# Substitutions in a minibinder against a DUF6306 protein

The starting design was a helical minibinder of 70 residues, directed at a DUF6306 domain-containing protein from a Desulfobacteraceae bacterium. All structures here were modeled, and every effect on binding is a prediction drawn from them, not a measurement.

Target sequence: MSKIDTNTFLDFYNMLLEAERAGVTVLSEMNKQVGDQRLKPILEKFLRDEGVNCRILVSLIHDLNAEPSDKTGAFVDKIRALDNLDEKIQLLIRGQEWVARKIREFQSHLPAGSAFLFMDAIKVQHEENVDTLKKYFNR

Starting binder: SEERKMIYEILKELLKILEKAGDDGAIFRKIIKYLRKQIESGDNGKAPEVDPSSLIFLIKIIIDLLRSRR

Here is the predicted structure of the unmutated complex.
């Protein structure tokens, strides 16, 4: 694989990894604050899922013989700046939509096999997370 | 050919493990669907689309998924 092709995949995987790390941090912090019995298990599941997503992305980066970014995306700061839970949930929905959109935009470049499988799976996961959060918000 | 047989046997075992776990999450569902398609292709005599290195990667992720459920 050419250096340009490899760097394109690395940029994509690291962008997602940094976003998923931000999600893990945000969800961990929100779970400490949430008392709602319907919302808490939803966020706990998202937290576990995004932790696994980080490990998938790290593995994909290692398969390209590279070291993953050590950064966490700026999304954490955006969530922390909000005062109330409803605003945090709305921004979380937008974050989930953003990840799904980025995967959808890049998907045609992914090689068949494990990379495509797992990126498609993470995309669908984020699409379903959006639906779950919207349903909770419209309860 | 022997490599082909071994790959399909591993795919079948992975599918059995995932189906037994009973998780309905998106990643589980996508992997199960993928494994079923690969096994079905093998039943029709086609070569597997997954090579041994890709299979090892898949196994690593499945193990991580199963561990994360706890």

The binder lay with its second and third helices against a mostly helical surface. In helix 2, Ala26, Ile27, Ile31 and Tyr34 covered the target's Leu117, Phe118, Ala121, Val124 and Gln125, while Arg29 and Lys30 formed salt bridges to the target's Glu128 and Asp120. In helix 3, Phe57, Leu58 and Ile61 gathered around the target's Phe118, and Asp64 paired with its Arg55.

Each mutant was compared with the parent sequence, meaning the best design up to that point.

## Proline at 26, alanine at 31

With proline in place of Ala26 and alanine in place of Ile31, both in helix 2, predicted binding was reduced. Proline kept the contacts with the target's Val124 and Gln125, but it lacks a backbone hydrogen-bond donor and may have strained the helix. The short alanine no longer reached the target's Phe118.

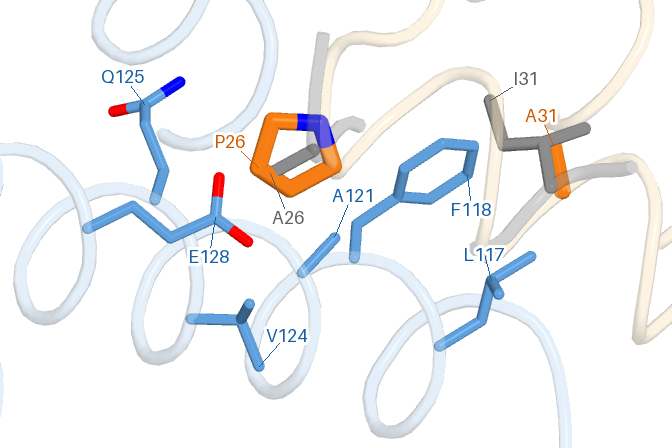
Proline at 26 and alanine at 31 near the target's Phe118 and Val124, with old side chains gray, new ones orange and target residues blue. Throughout, dashed lines are the polar contacts of just the one model drawn; the text goes by what most predictions agree on, which may be fewer bonds.

## Arginine at 60, isoleucine at 64

Arginine in place of Lys60 and isoleucine in place of Asp64, in helix 3, were expected to help. Lys60 had made no lasting contact, and arginine only grazed the target's Ser59. Isoleucine traded the salt bridge for packing against the target's Arg55, whose long hydrocarbon stem can suit a nonpolar partner. This mutant became the parent sequence.

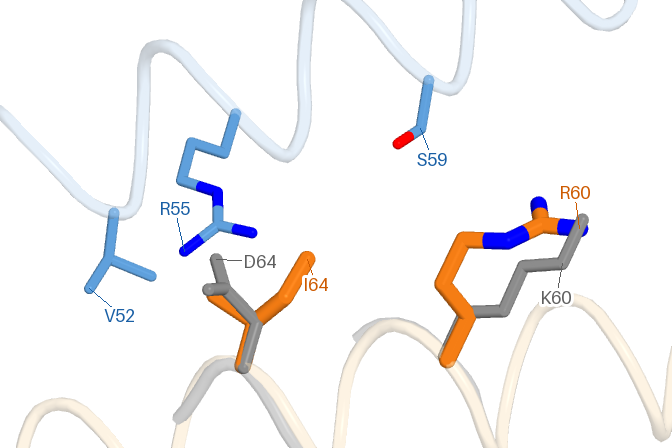
Isoleucine at 64 and arginine at 60 beside the target's Val52, Arg55 and Ser59.

## Phenylalanine at 8, alanine at 31

Phenylalanine in place of Tyr8 and alanine in place of Ile31 left predicted binding essentially unchanged, and neither was kept. Position 8, in helix 1, stayed clear of the target. Ala31 again lost the target's Phe118, while the binder's Arg60 gained a salt bridge to the target's Asp63. This tolerance suggested that proline had been the greater burden in the first mutant.

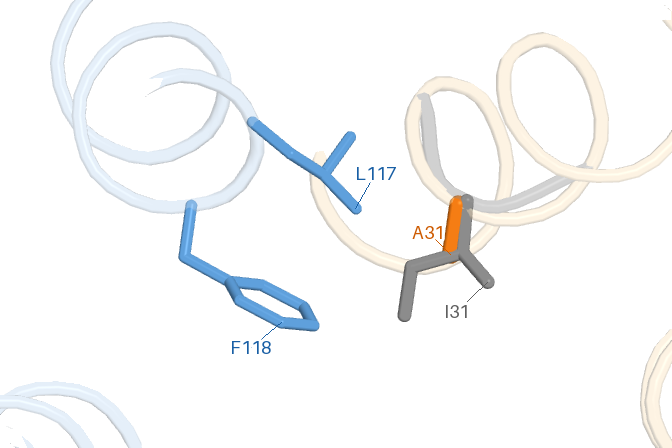
Alanine at 31 with the target's Leu117 and Phe118.

## Histidine at 34, methionine at 60, valine at 61 and 64

Predicted binding was reduced by histidine in place of Tyr34, methionine in place of Arg60, and valines in place of Ile61 and Ile64. Histidine and both valines kept their partners, and methionine reached the target's Arg55. However, the binder's Ile27 and Leu58 both lost the target's Phe118, suggesting looser packing around that ring.

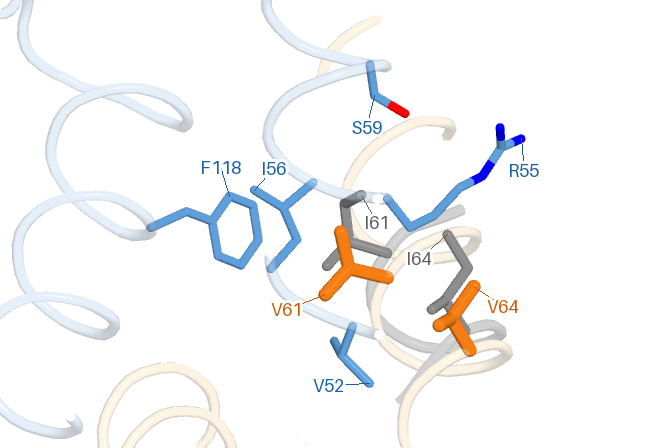
Valines at 61 and 64 facing the target's Val52, Arg55, Ile56 and Phe118.

## Lysine at 26, proline at 61

Lysine in place of Ala26 and proline in place of Ile61 were expected to hurt badly. The mutant could not be placed reliably on the target, so its contacts were unknown. Proline probably disturbed helix 3 where isoleucine had met the target's Ile56 and Phe118, and lysine may have crowded its Val124 and Gln125.

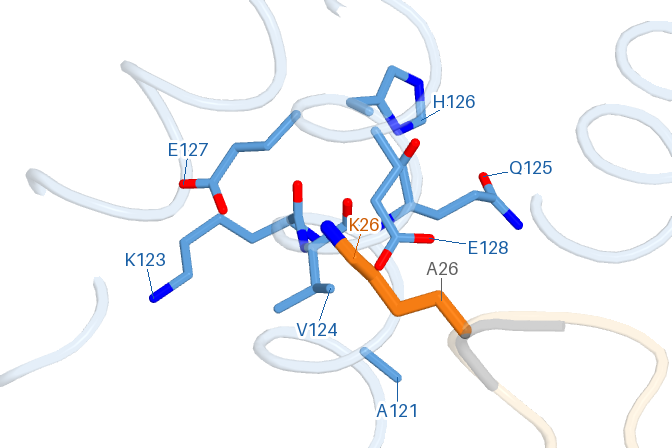
Lysine at 26 near the target's Val124, Gln125 and Glu128, with the mutant laid onto the parent's pose.

## Tryptophan at 31, valine at 58, serine at 64, tyrosine at 68

This mutant carried tryptophan in place of Ile31, valine in place of Leu58, serine in place of Ile64 and tyrosine in place of Ser68. Predicted binding was sharply reduced, and no trustworthy arrangement of the complex emerged. Ile31 and Leu58 had both rested on the target's Phe118, so enlarging one and shortening the other may have spoiled the fit.

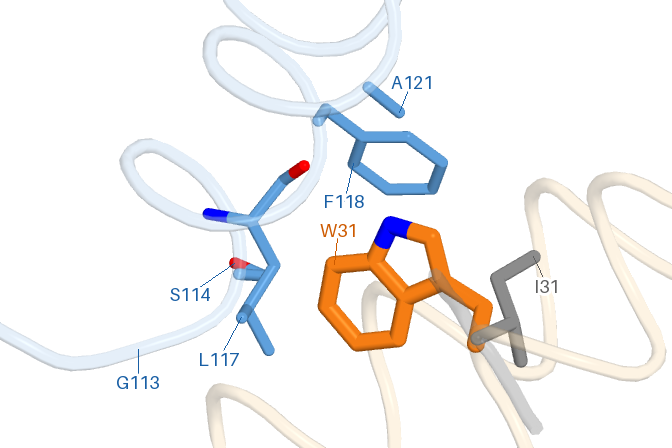
Tryptophan at 31 near the target's Leu117, Phe118 and Ala121.

## Alanine at 34, threonine at 57

Alanine in place of Tyr34 and threonine in place of Phe57 greatly reduced predicted binding. Alanine still touched the target's Leu117. Threonine gained a hydrogen bond to the target's Asp63 but gave up phenylalanine's packing on its Ser59, Leu60 and Phe118. New polar contacts, including those of the binder's Arg60, apparently could not offset the removal of two aromatic rings.

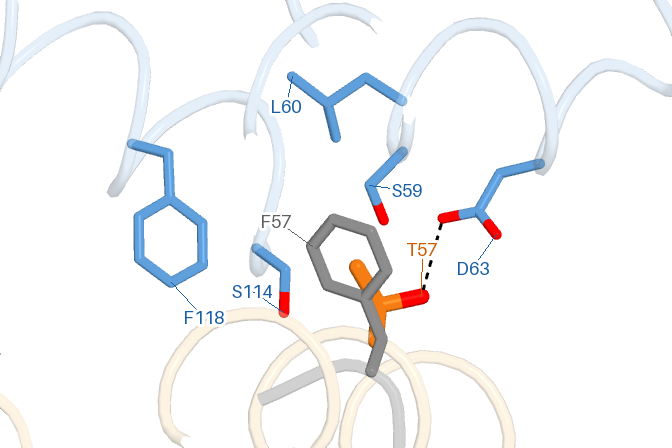
Threonine at 57 among the target's Leu60, Asp63, Ser114 and Phe118.

## Isoleucine at 34, tryptophan at 64

Isoleucine in place of Tyr34 and tryptophan in place of Ile64 were expected to hurt considerably. Isoleucine retained the target's Leu117, and tryptophan covered its Val52 as well as Arg55. The binder's Lys30 lost the target's Val124, but other packing appeared, so the contacts did not explain the drop.

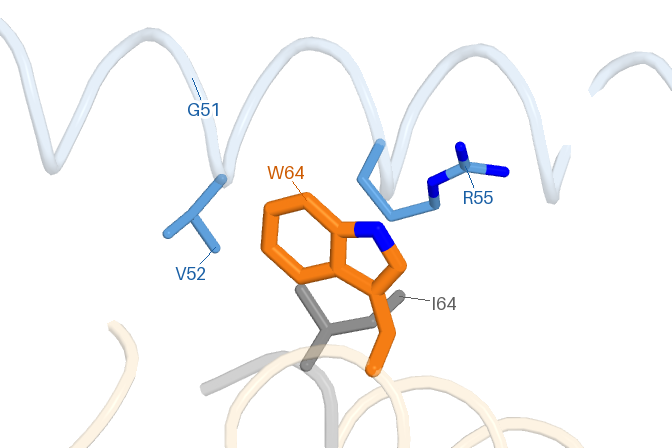
Tryptophan at 64 beside the target's Val52 and Arg55.

## Phenylalanine at 34 and 58, arginine at 49, histidine at 57

Phenylalanines in place of Tyr34 and Leu58, arginine in place of Glu49 and histidine in place of Phe57 left predicted binding much reduced. Both phenylalanines touched the target's Leu117, while loop position 49 lost its faint contact. Histidine hydrogen-bonded to the target's Ser59 and Ser114 but abandoned its Leu60 and Phe118. The binder's Ile27 also left that ring, so lost nonpolar packing may have contributed.

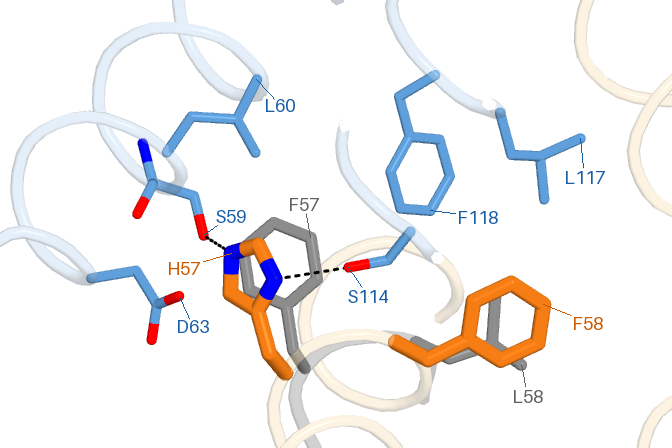
Histidine at 57 and phenylalanine at 58 near the target's Ser59, Ser114, Leu117 and Phe118.

## Valine at 30, aspartate at 54, isoleucine at 57 and 66

Predicted binding was improved by valine in place of Lys30, aspartate in place of Ser54, and isoleucines in place of Phe57 and Leu66. Valine gave up the salt bridge but kept the target's Ala121 and Val124, natural partners for a nonpolar group. Where serine had only brushed the target's Ser114, aspartate hydrogen-bonded to its backbone and side chain and lay against its Gly113.

Ile57 touched only the target's Asp63 and Ser114, showing that the ring's wider packing was dispensable in this combination. Position 66 stayed outside the interface. No substitution could be credited alone, and all four entered the parent sequence.

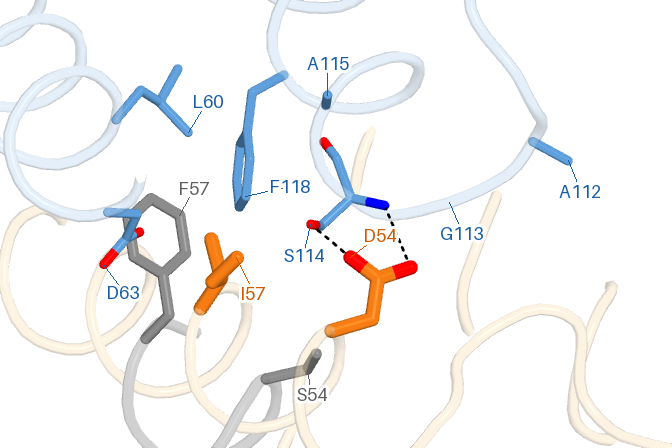
Isoleucine at 57 and aspartate at 54 beside the target's Asp63, Gly113 and Ser114.

## Histidine at 26, methionine at 61

Histidine in place of Ala26 and methionine in place of Ile61 were expected to hurt severely. Histidine left the target's Val124 and hydrogen-bonded to its Glu128, while methionine kept isoleucine's partners and added the target's Ser59. These contacts offered no clear cause, although either side chain may have fitted less snugly.

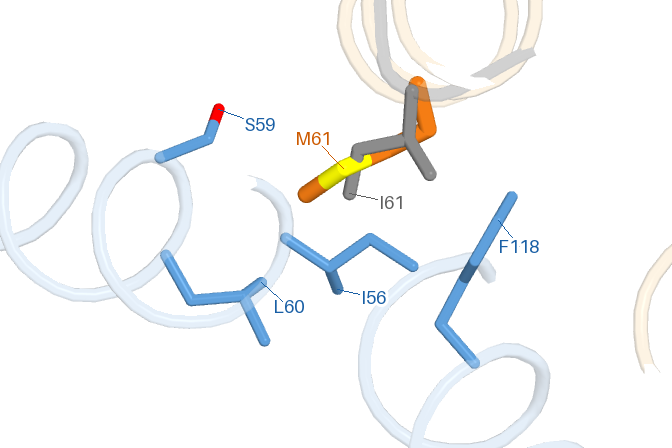
Methionine at 61 against the target's Ile56, Ser59, Leu60 and Phe118.

## Arginine at 49, glutamate at 65

With arginine in place of Glu49 and glutamate in place of Leu65, predicted binding was strongly reduced. Arginine loosened the loop's contact with the target's Ala112. Leucine had sat lightly by the target's Val52 and Ile56, whereas glutamate pressed a charge against that valine, probably at a cost in hydration.

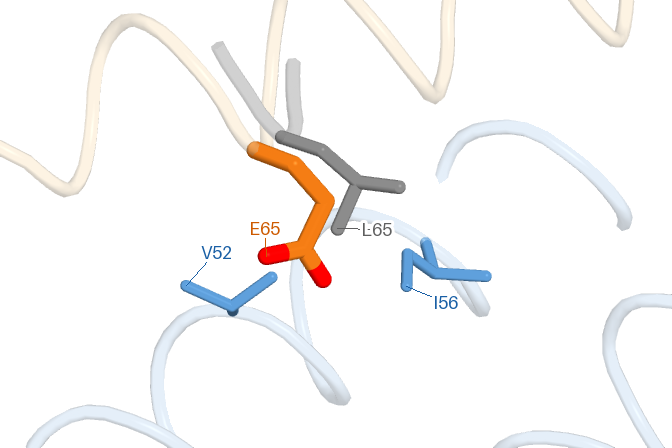
Glutamate at 65 near the target's Val52 and Ile56.

## Serine at 54, glutamate at 57

Serine in place of Asp54 and glutamate in place of Ile57 made no appreciable difference to predicted binding, and the parent sequence stood. Serine lost the hydrogen bonds to the target's Ser114. Glutamate supplied one and reached the target's Leu60 and Phe118, though it approached the like charge of Asp63 there. Gains and losses may have canceled.

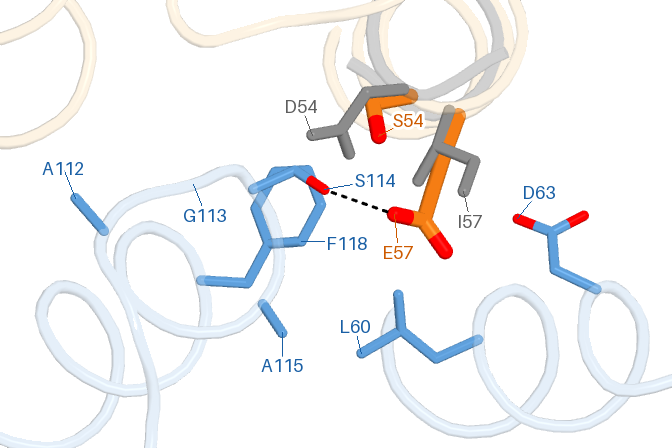
Glutamate at 57 and serine at 54 near the target's Asp63, Ser114 and Phe118.

## Isoleucine at 30, alanine at 64

A large reduction in predicted binding followed isoleucine in place of Val30 and alanine in place of Ile64. Position 30 kept its partners. Alanine scarcely reached the target's Arg55, and the binder's Ser68 lost its hydrogen bond to that arginine, making this end of the interface the likelier source of the loss.

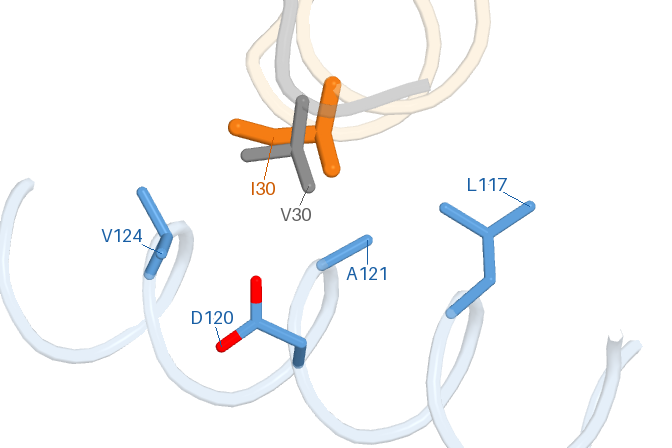
Isoleucine at 30 beside the target's Ala121 and Val124.

## Valine at 27, histidine at 29, phenylalanine at 30, alanine at 31

Valine in place of Ile27, histidine in place of Arg29, phenylalanine in place of Val30 and alanine in place of Ile31 were expected to hurt greatly. Valine exchanged the target's Gln125 for Phe118, histidine lost the salt bridge to its Glu128, and alanine lost contact altogether. Phenylalanine spread onto the target's Leu117 and Asp120, apparently without making up for those losses.

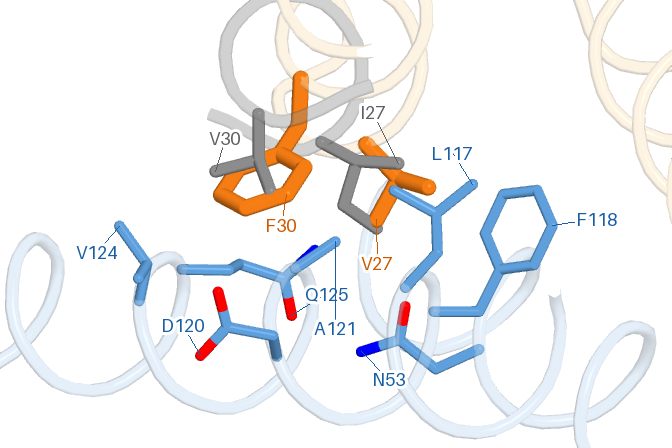
Valine at 27 and phenylalanine at 30 facing the target's Leu117, Phe118, Ala121 and Val124.

## Glutamate at 6, proline at 26 and 30, alanine at 68

Glutamate in place of Met6, prolines in place of Ala26 and Val30, and alanine in place of Ser68 reduced predicted binding steeply. Position 6 made no contact. The prolines kept the old partners but, one turn apart, probably destabilized helix 2. Alanine could not hydrogen-bond to the target's Arg55, which the binder's Ile64 also stopped covering.

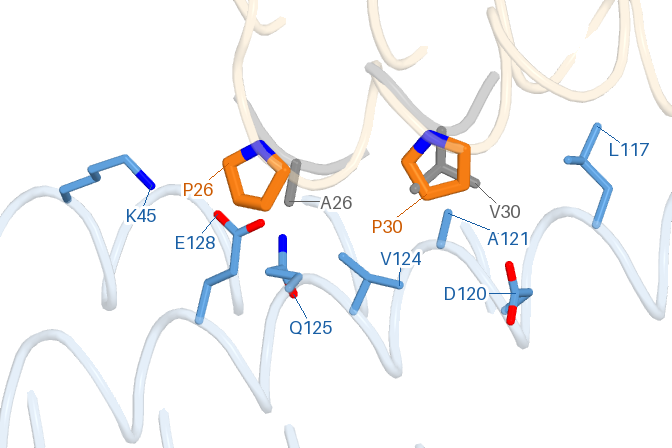
Prolines at 26 and 30 near the target's Ala121, Val124, Gln125 and Glu128.

## What the target asks of a binder

The best design carried Val30, Asp54, Ile57, Arg60, Ile64 and Ile66. Its interface was modeled with confidence, and its predicted binding was greatly improved over the start.

Final binder: SEERKMIYEILKELLKILEKAGDDGAIFRVIIKYLRKQIESGDNGKAPEVDPSDLIILIRIIIILIRSRR

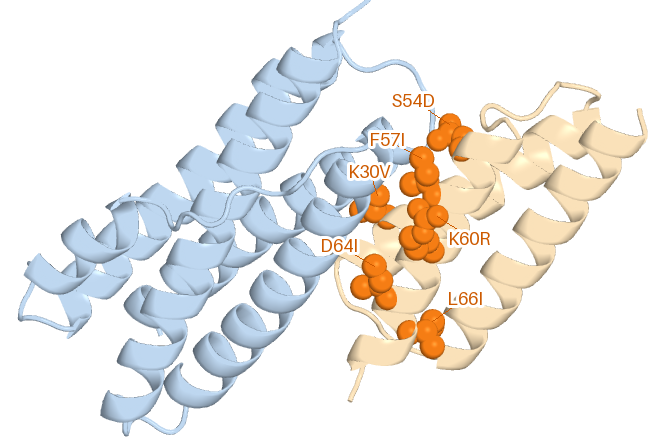
The final complex, with the target pale blue, the binder pale orange and side chains that differ from the start as orange spheres.

Because substitutions always came in groups, preferences at single positions remained inferences. The predictions favored a nonpolar center, with the binder's Leu58, Ile61 and the more forgiving Ile31 around the target's Phe118, and Tyr34 on its Leu117. Along helix 2 they favored a small Ala26 and aliphatic Ile27 and Val30 over the target's Ala121, Val124 and Gln125.

Elsewhere, the favored pairings set the binder's Ile64 and Ser68 against the target's Arg55, Arg29 with the target's Glu128, and Arg60 with the target's Asp63. The target's Ser114 took hydrogen bonds about equally well from the binder's Asp54, accompanied by Ile57, or from Glu57, accompanied by Ser54.

The predictions disfavored mutants with proline in the contact helices, a charge at 65 against the target's Val52, or a much smaller or larger side chain than isoleucine at 64. Added hydrogen bonds or bulk alone were no guarantee of better predicted binding.